The site on RelE, a bacterial addiction module toxin, poses a mixed chemical problem. Hydrophobic side chains on its strands and helices lie among acidic and basic ones, so a binder has to cover greasy surface while accommodating the charges beside it.

Target sequence: MLIIHPSTRFKRSYKRMPAKIKKDFSQKIKVFQKDPFKPSLNTHKLKGKLDEYYSFYLKDGYRVLLDFAGENTVILVNIGSHEDYSKWSR

Starting minibinder, 93 residues: MTEEEIQAVVEAGFEELKEIAAEEGLELTPEMRDFLRALVRYVFFHDAVPRRQRRRFRKRRRRMMKNPILRRVLERYIQKQFAKFNEEDILEQ

Here is the predicted structure of the unmutated complex.
């Protein structure tokens, strides 16, 4: 089971997420911890400036940005909408 | 966030890691202490660490994690941080 570390930026962004997105995250992070590449998550490596990171999907185009920091540890770097994601990749 | 604020988080995290290391019977060398401070900065302030430094840290971490007791100390620390996050999320709802 993966060990999850939420960064300070992730925590700030998370507080601003809609309640339905927080609920979806809470369910999906448990799935992610057991099987990070389960198809329903659509976990994928990013391209361009963010190519050291992975992301998995939440409802309504929201996404989690993450770094596989070791064999068993994942850092949650950020969370946000489709529009926020576009700003991360600039 | 100011460097002073960042450093306060780093030192608080390092103190917690020292407590866990003592529980595991691990004597921290100067190199281990420096690594654990860098770890706290890396995991909390990931986006404030330049990409070159993140890459160097990942290489250093692979080397340091060959010590199984140090690995266990780190894993215990990180598990506690996620447990705290979950508790805070519940209380804020």
């Amino acid at each position: 089971m993966l060990i999850i570390h939420p960064s300070t930026r992730f925590k700030r962004s998370y507080k601003r997420m809609p309640a339905k997105i927080k609920k979806d995250f809470s369910q999906k992070i448990k799935v992610f911890q057991k099987d990070p590449f389960k198809p329903s998550l659509n976990t994928h490596k990013l391209k361009g400036k963010l190519d050291e990171y992975y992301s998995f999907y939440l409802k309504d185009g929201y996404r989690v940005l993450l770094d596989f920091a070791g064999e068993n540890t994942v850092i949650l770097v950020n969370i946000g909408s489709h529009e926020d994601y576009s700003k991360w990749s600039r | 966030m100011t460097e002073e604020e960042i450093q306060a988080v780093v030192e608080a995290g390092f103190e917690e890691l020292k407590e866990i290391a003592a529980e595991e019977g691990l004597e921290l060398t100067p190199e281990m202490r420096d690594f654990l401070r860098a770890l706290v900065r890396y995991v909390f302030f990931h986006d404030a660490v330049p990409r070159r430094q993140r890459r160097r840290f990942r290489k250093r971490r692979r080397r340091m994690m060959k010590n199984p007791i140090l690995r266990r100390v780190l894993e215990r620390y990180i598990q506690k941080q996620f447990a705290k996050f979950n508790e805070e999320d519940i209380l804020e709802q």

All structures and outcomes here were computed, and none was measured at the bench. Every swap was made in the binder and compared with the parent, meaning the best design up to that point.

## Trial 1: H46Y

Binder H46, in helix 2, hydrogen-bonded to target Y53 and D67 and rested against I75 and V77. With tyrosine, predicted binding was much weaker. No reliable bound arrangement emerged, possibly because the larger ring did not fit.

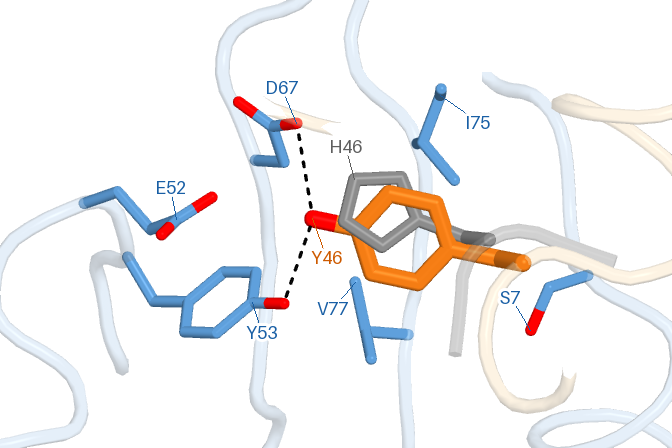
H46Y is shown with the old side chain gray, the new one orange, and target residues including Y53, D67, I75 and V77 blue. Only one of the repeated predictions is pictured each time, with dashes for its possible hydrogen bonds; the discussion ignores those that don't recur across predictions.

## Trial 2: Y42K

In the same helix, binder Y42 hydrogen-bonded to target D67 and covered I75. Lysine weakened predicted binding sharply, and the binder could not be placed with confidence. Although lysine could pair with an aspartate, it probably could not replace the ring's packing.

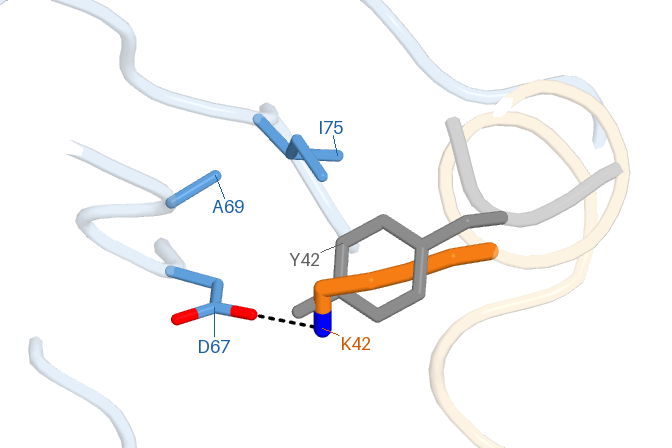
Y42K appears beside target D67, A69 and I75.

## Trial 3: R71Q

Binder R71, in helix 4, only grazed target E71. Predicted binding was essentially unchanged by glutamine. The new residue made no lasting contact, suggesting that this peripheral charge contributed little.

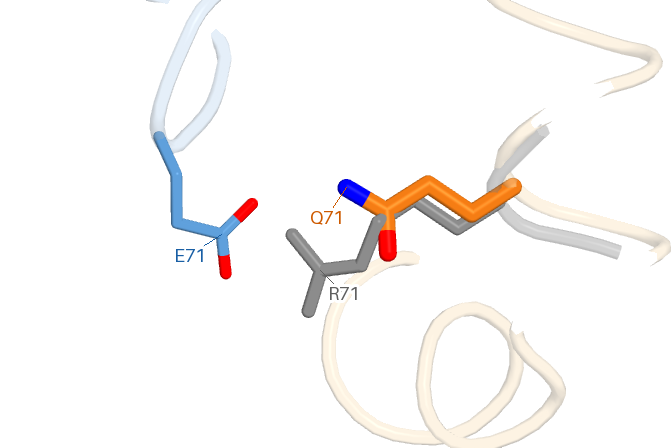
R71Q is drawn with target E71.

## Trial 4: F44Q

Binder F44, in helix 2, laid its ring on target H5 while its backbone hydrogen-bonded to target T8. The swap gave weaker predicted binding. Glutamine kept the backbone pairing and hydrogen-bonded to both residues, but those bonds may not have repaid the cost of removing water from its amide.

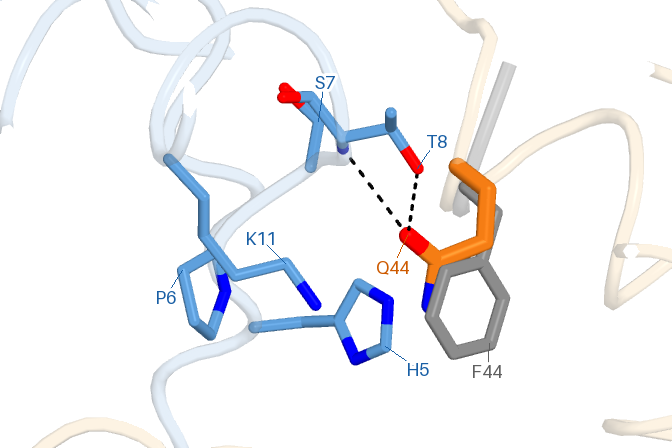
F44Q is shown near target H5, P6, S7 and T8.

## Trial 5: V43A

Next door, binder V43 touched target H5 and I75, with a backbone hydrogen bond to H5. Alanine made predicted binding stronger and was carried forward. It kept both H5 interactions and gave up I75, so the smaller side chain may have let the helix settle more comfortably.

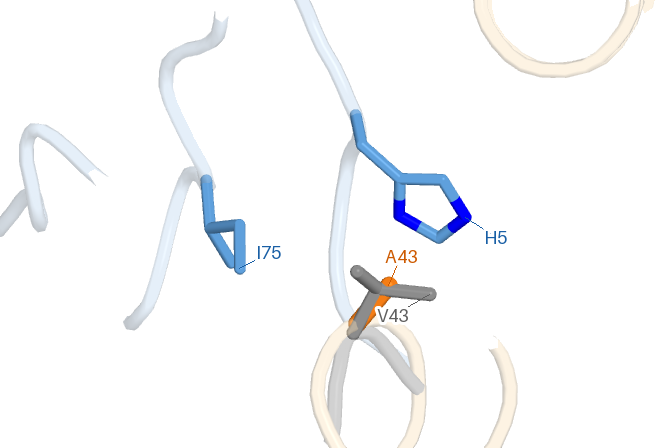
V43A appears with target H5 and I75.

## Trial 6: F82W

Binder F82, in helix 4, sat on target I4, P6 and I29. Predicted binding strengthened, and tryptophan joined the parent. It retained those contacts and also reached target F25 and L76, probably filling the hydrophobic patch more completely. Elsewhere, binder E92 gained a salt bridge to target K15.

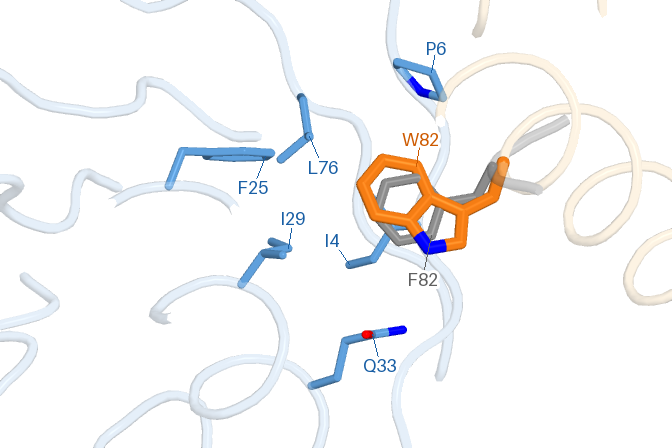
F82W is shown among target I4, P6, F25, I29 and L76.

## Trial 7: H46I

Binder H46 lay against target Y53, D67, I75 and V77, hydrogen-bonding to the first two. The isoleucine variant had stronger predicted binding and became the parent. It touched the same residues without those hydrogen bonds, suggesting that compact, nonpolar packing mattered more here. Binder R51 also gained packing and a salt bridge with target E52, and binder E75 a hydrogen bond to target N72.

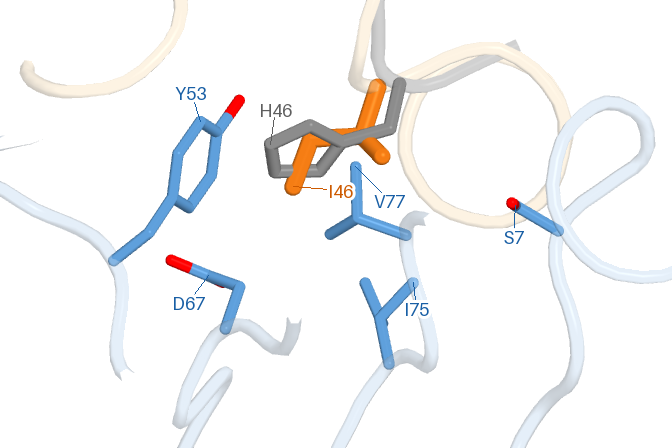
H46I is drawn against target Y53, D67, I75 and V77.

## Trial 8: D47Y and F85W

Binder D47, in helix 2, formed a salt bridge with target R9, while binder F85, in helix 4, contacted target P6, F10, K11 and Y14. Together the swaps left predicted binding far weaker.

The tyrosine touched target R9, N78 and W88 and hydrogen-bonded to N78, but the salt bridge was gone. The tryptophan added target F25, which binder W82 lost. Either the missing charge pair or competition between the tryptophans could be responsible, since neither swap was tested alone.

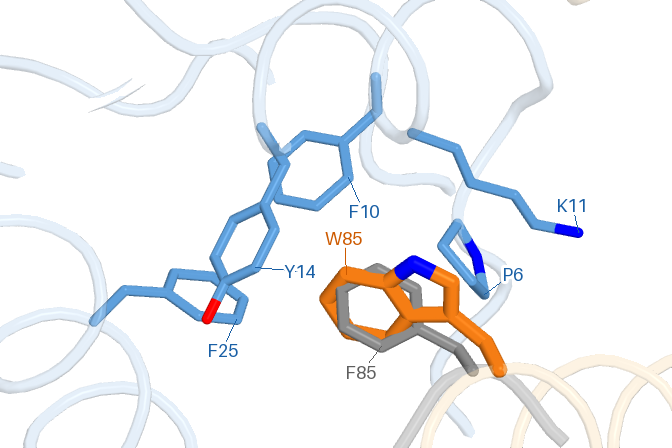
F85W appears among target P6, F10, K11, Y14 and F25.

## Trial 9: I46R

Binder I46 nestled against target Y53, D67, I75 and V77. Arginine produced much weaker predicted binding. It formed salt bridges with target E52 and D67 and a hydrogen bond to Y53, but abandoned I75 and V77. Taken with the tyrosine result, this suggests a spot suited to a compact hydrophobe despite the nearby acids.

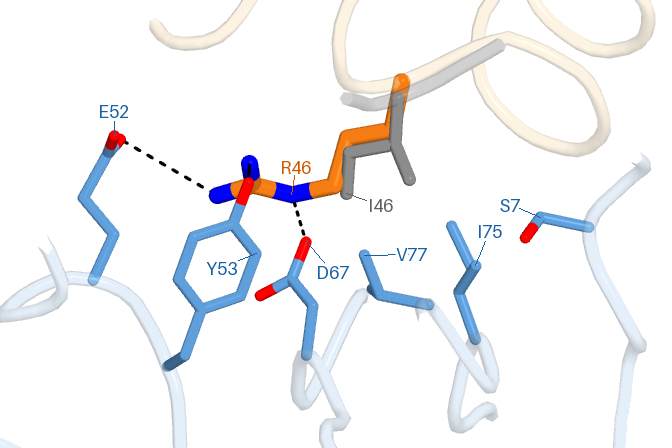
I46R is shown with target E52, Y53, D67, I75 and V77.

## Trial 10: I78M

Binder I78, in helix 4, leaned on target I3, H5 and T73. Predicted binding hardly moved, so the parent stayed. Methionine kept H5 and T73 but lost I3, implying some tolerance in hydrophobic shape.

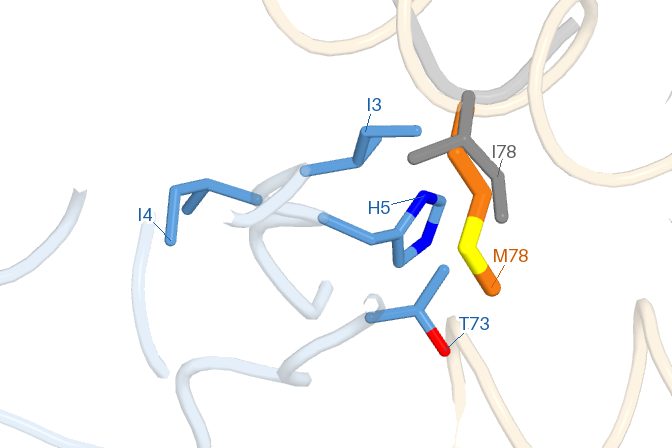
I78M is drawn beside target I3, H5 and T73.

## Trial 11: R51Y and E92L

Binder R51, in helix 3, formed salt bridges with target D51 and E52, whereas binder E92, in helix 4, only brushed target K15. This pair weakened predicted binding. Tyrosine merely rested on target E52, leucine had no stable partner, and binder R54 also lost its salt bridge to E52. Lost charge pairing seems the likelier cause, though the swaps were not separated.

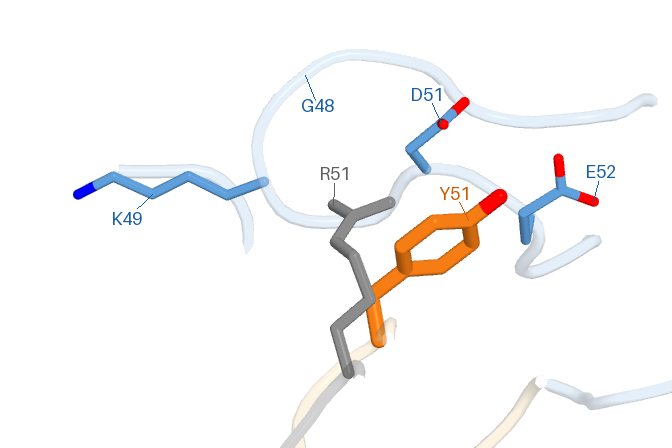
R51Y appears near target G48, K49, D51 and E52.

## Trial 12: F45Y

Binder F45, in helix 2, touched target T8. With tyrosine, predicted binding stayed about level, and the swap was not kept. The ring still met T8, and the added hydroxyl apparently offered nothing useful.

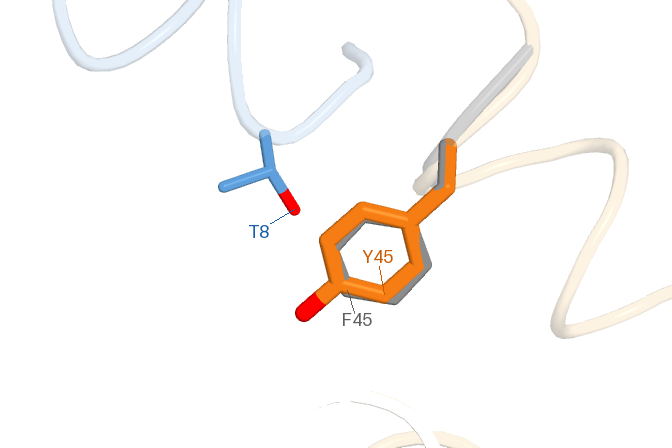
F45Y is shown next to target T8.

## Trial 13: R51E

Binder R51 paired with the acidic target residues D51 and E52. Reversing its charge made predicted binding weaker. Glutamate sat close to both carboxylates, probably replacing attraction with repulsion.

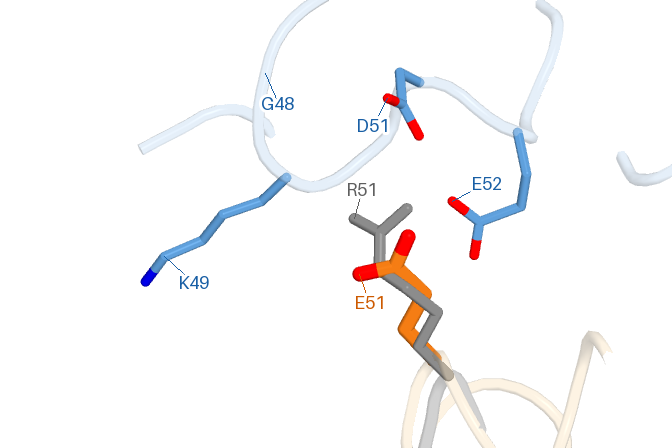
R51E is drawn with target G48, K49, D51 and E52.

## Trial 14: R61M and L74V

Binder R61, in helix 3, touched target A69 and hydrogen-bonded to its backbone, while binder L74, in helix 4, had no persistent target contact. Predicted binding came out stronger, and both swaps entered the parent.

Methionine lay against target T73, and valine remained without a partner. Binder Y42 gained packing on target D67, and the backbone of binder I46 hydrogen-bonded to target Y53, although binder R51 and R54 lost their salt bridges to target E52. The binder may have shifted into a better fit, but neither swap can be credited alone.

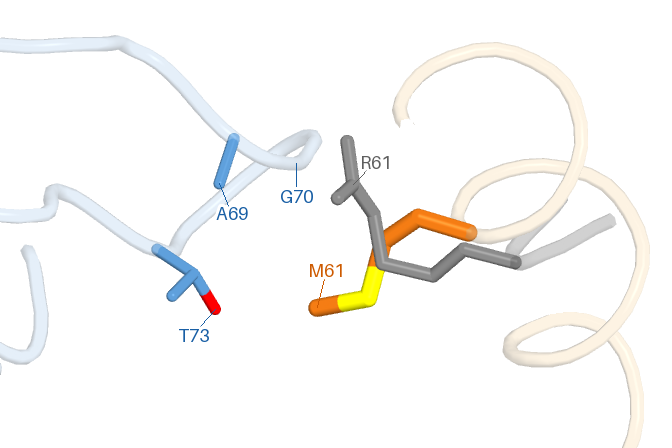
R61M appears beside target A69, G70 and T73.

## Trial 15: F44S

Binder F44 still covered target H5 and held target T8 through its backbone. Serine made no appreciable difference to predicted binding and was not adopted. The ring contact vanished while the backbone bonds survived, so the ring looked dispensable in this parent. Its loss alone therefore may not explain the earlier glutamine result.

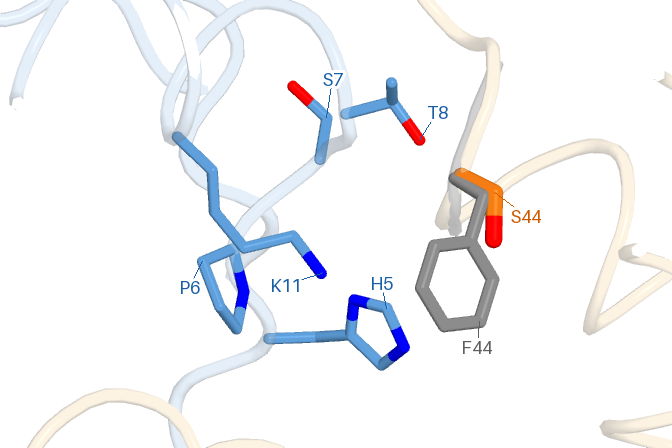
F44S is shown with target H5, P6, S7 and T8.

## Trial 16: F44Y

This swap added a hydroxyl to binder F44, the neighbor of target H5 and T8. Predicted binding was comparable, and phenylalanine stayed. Tyrosine reproduced the ring contact and backbone bonds, consistent with the backbone doing most of the work.

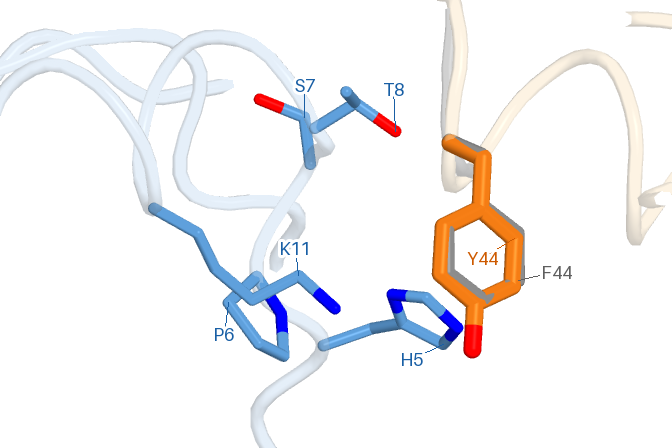
F44Y is drawn near target H5, P6, S7 and T8.

## Trial 17: D47E and E92K

Binder D47 paired with target R9, and binder E92 had only marginal contact with target K15. The swaps left predicted binding about the same, and neither was kept. Glutamate preserved the salt bridge, while lysine found no regular partner. Either acid therefore seemed acceptable at binder position 47, although offsetting effects remain possible.

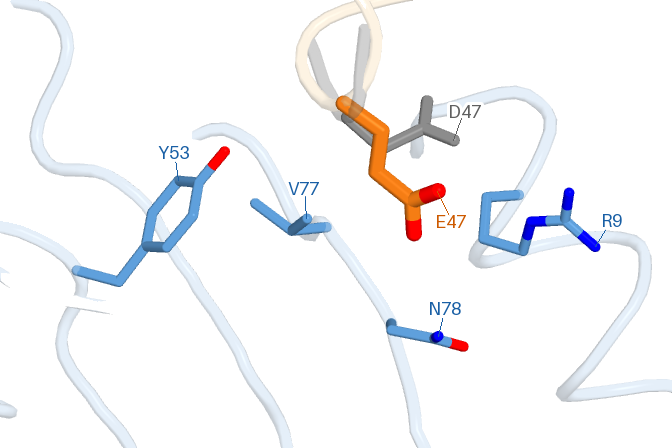
D47E appears with target R9, Y53, V77 and N78.

## What this target wants

The best design came from trial 14 and carried V43A, H46I, R61M, L74V and F82W. Its predicted binding was far stronger than the starting design's, with a confidently modelled interface.

Final sequence: MTEEEIQAVVEAGFEELKEIAAEEGLELTPEMRDFLRALVRYAFFIDAVPRRQRRRFRKRMRRMMKNPILRRVVERYIQKQWAKFNEEDILEQ

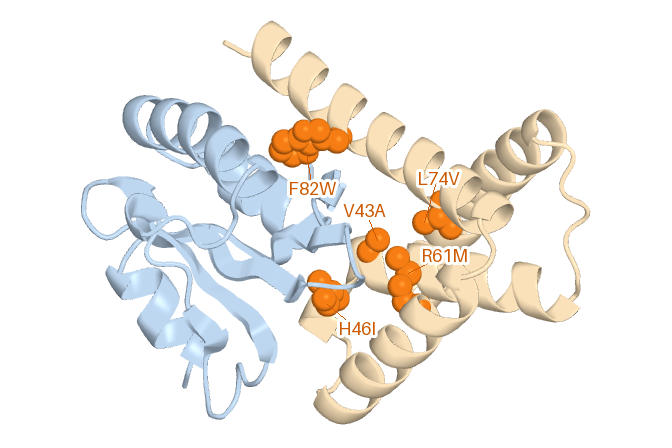
The final complex is shown with the target pale blue, the binder pale orange, and side chains that differ from the start as orange spheres.

In binder helix 2, the predictions favor tyrosine at 42 against target D67 and I75, a small residue at 43, and a compact hydrophobe at 46 over target I75 and V77. Position 44 appears to need mainly its backbone pairing with target T8. In helix 4, they favor tryptophan at 82 in the patch around target F25, I29 and L76, accompanied by phenylalanine at 85 and a hydrophobe at 78. Binder M61 and V74 are supported only as a pair.

Around that core, the predictions favor a positive residue at binder 51 facing target D51 and E52, and probably an acid at binder 47 facing target R9. They argue against lysine at 42, glutamine at 44, tyrosine or arginine at 46, and glutamate at 51, as well as D47Y with F85W and R51Y with E92L.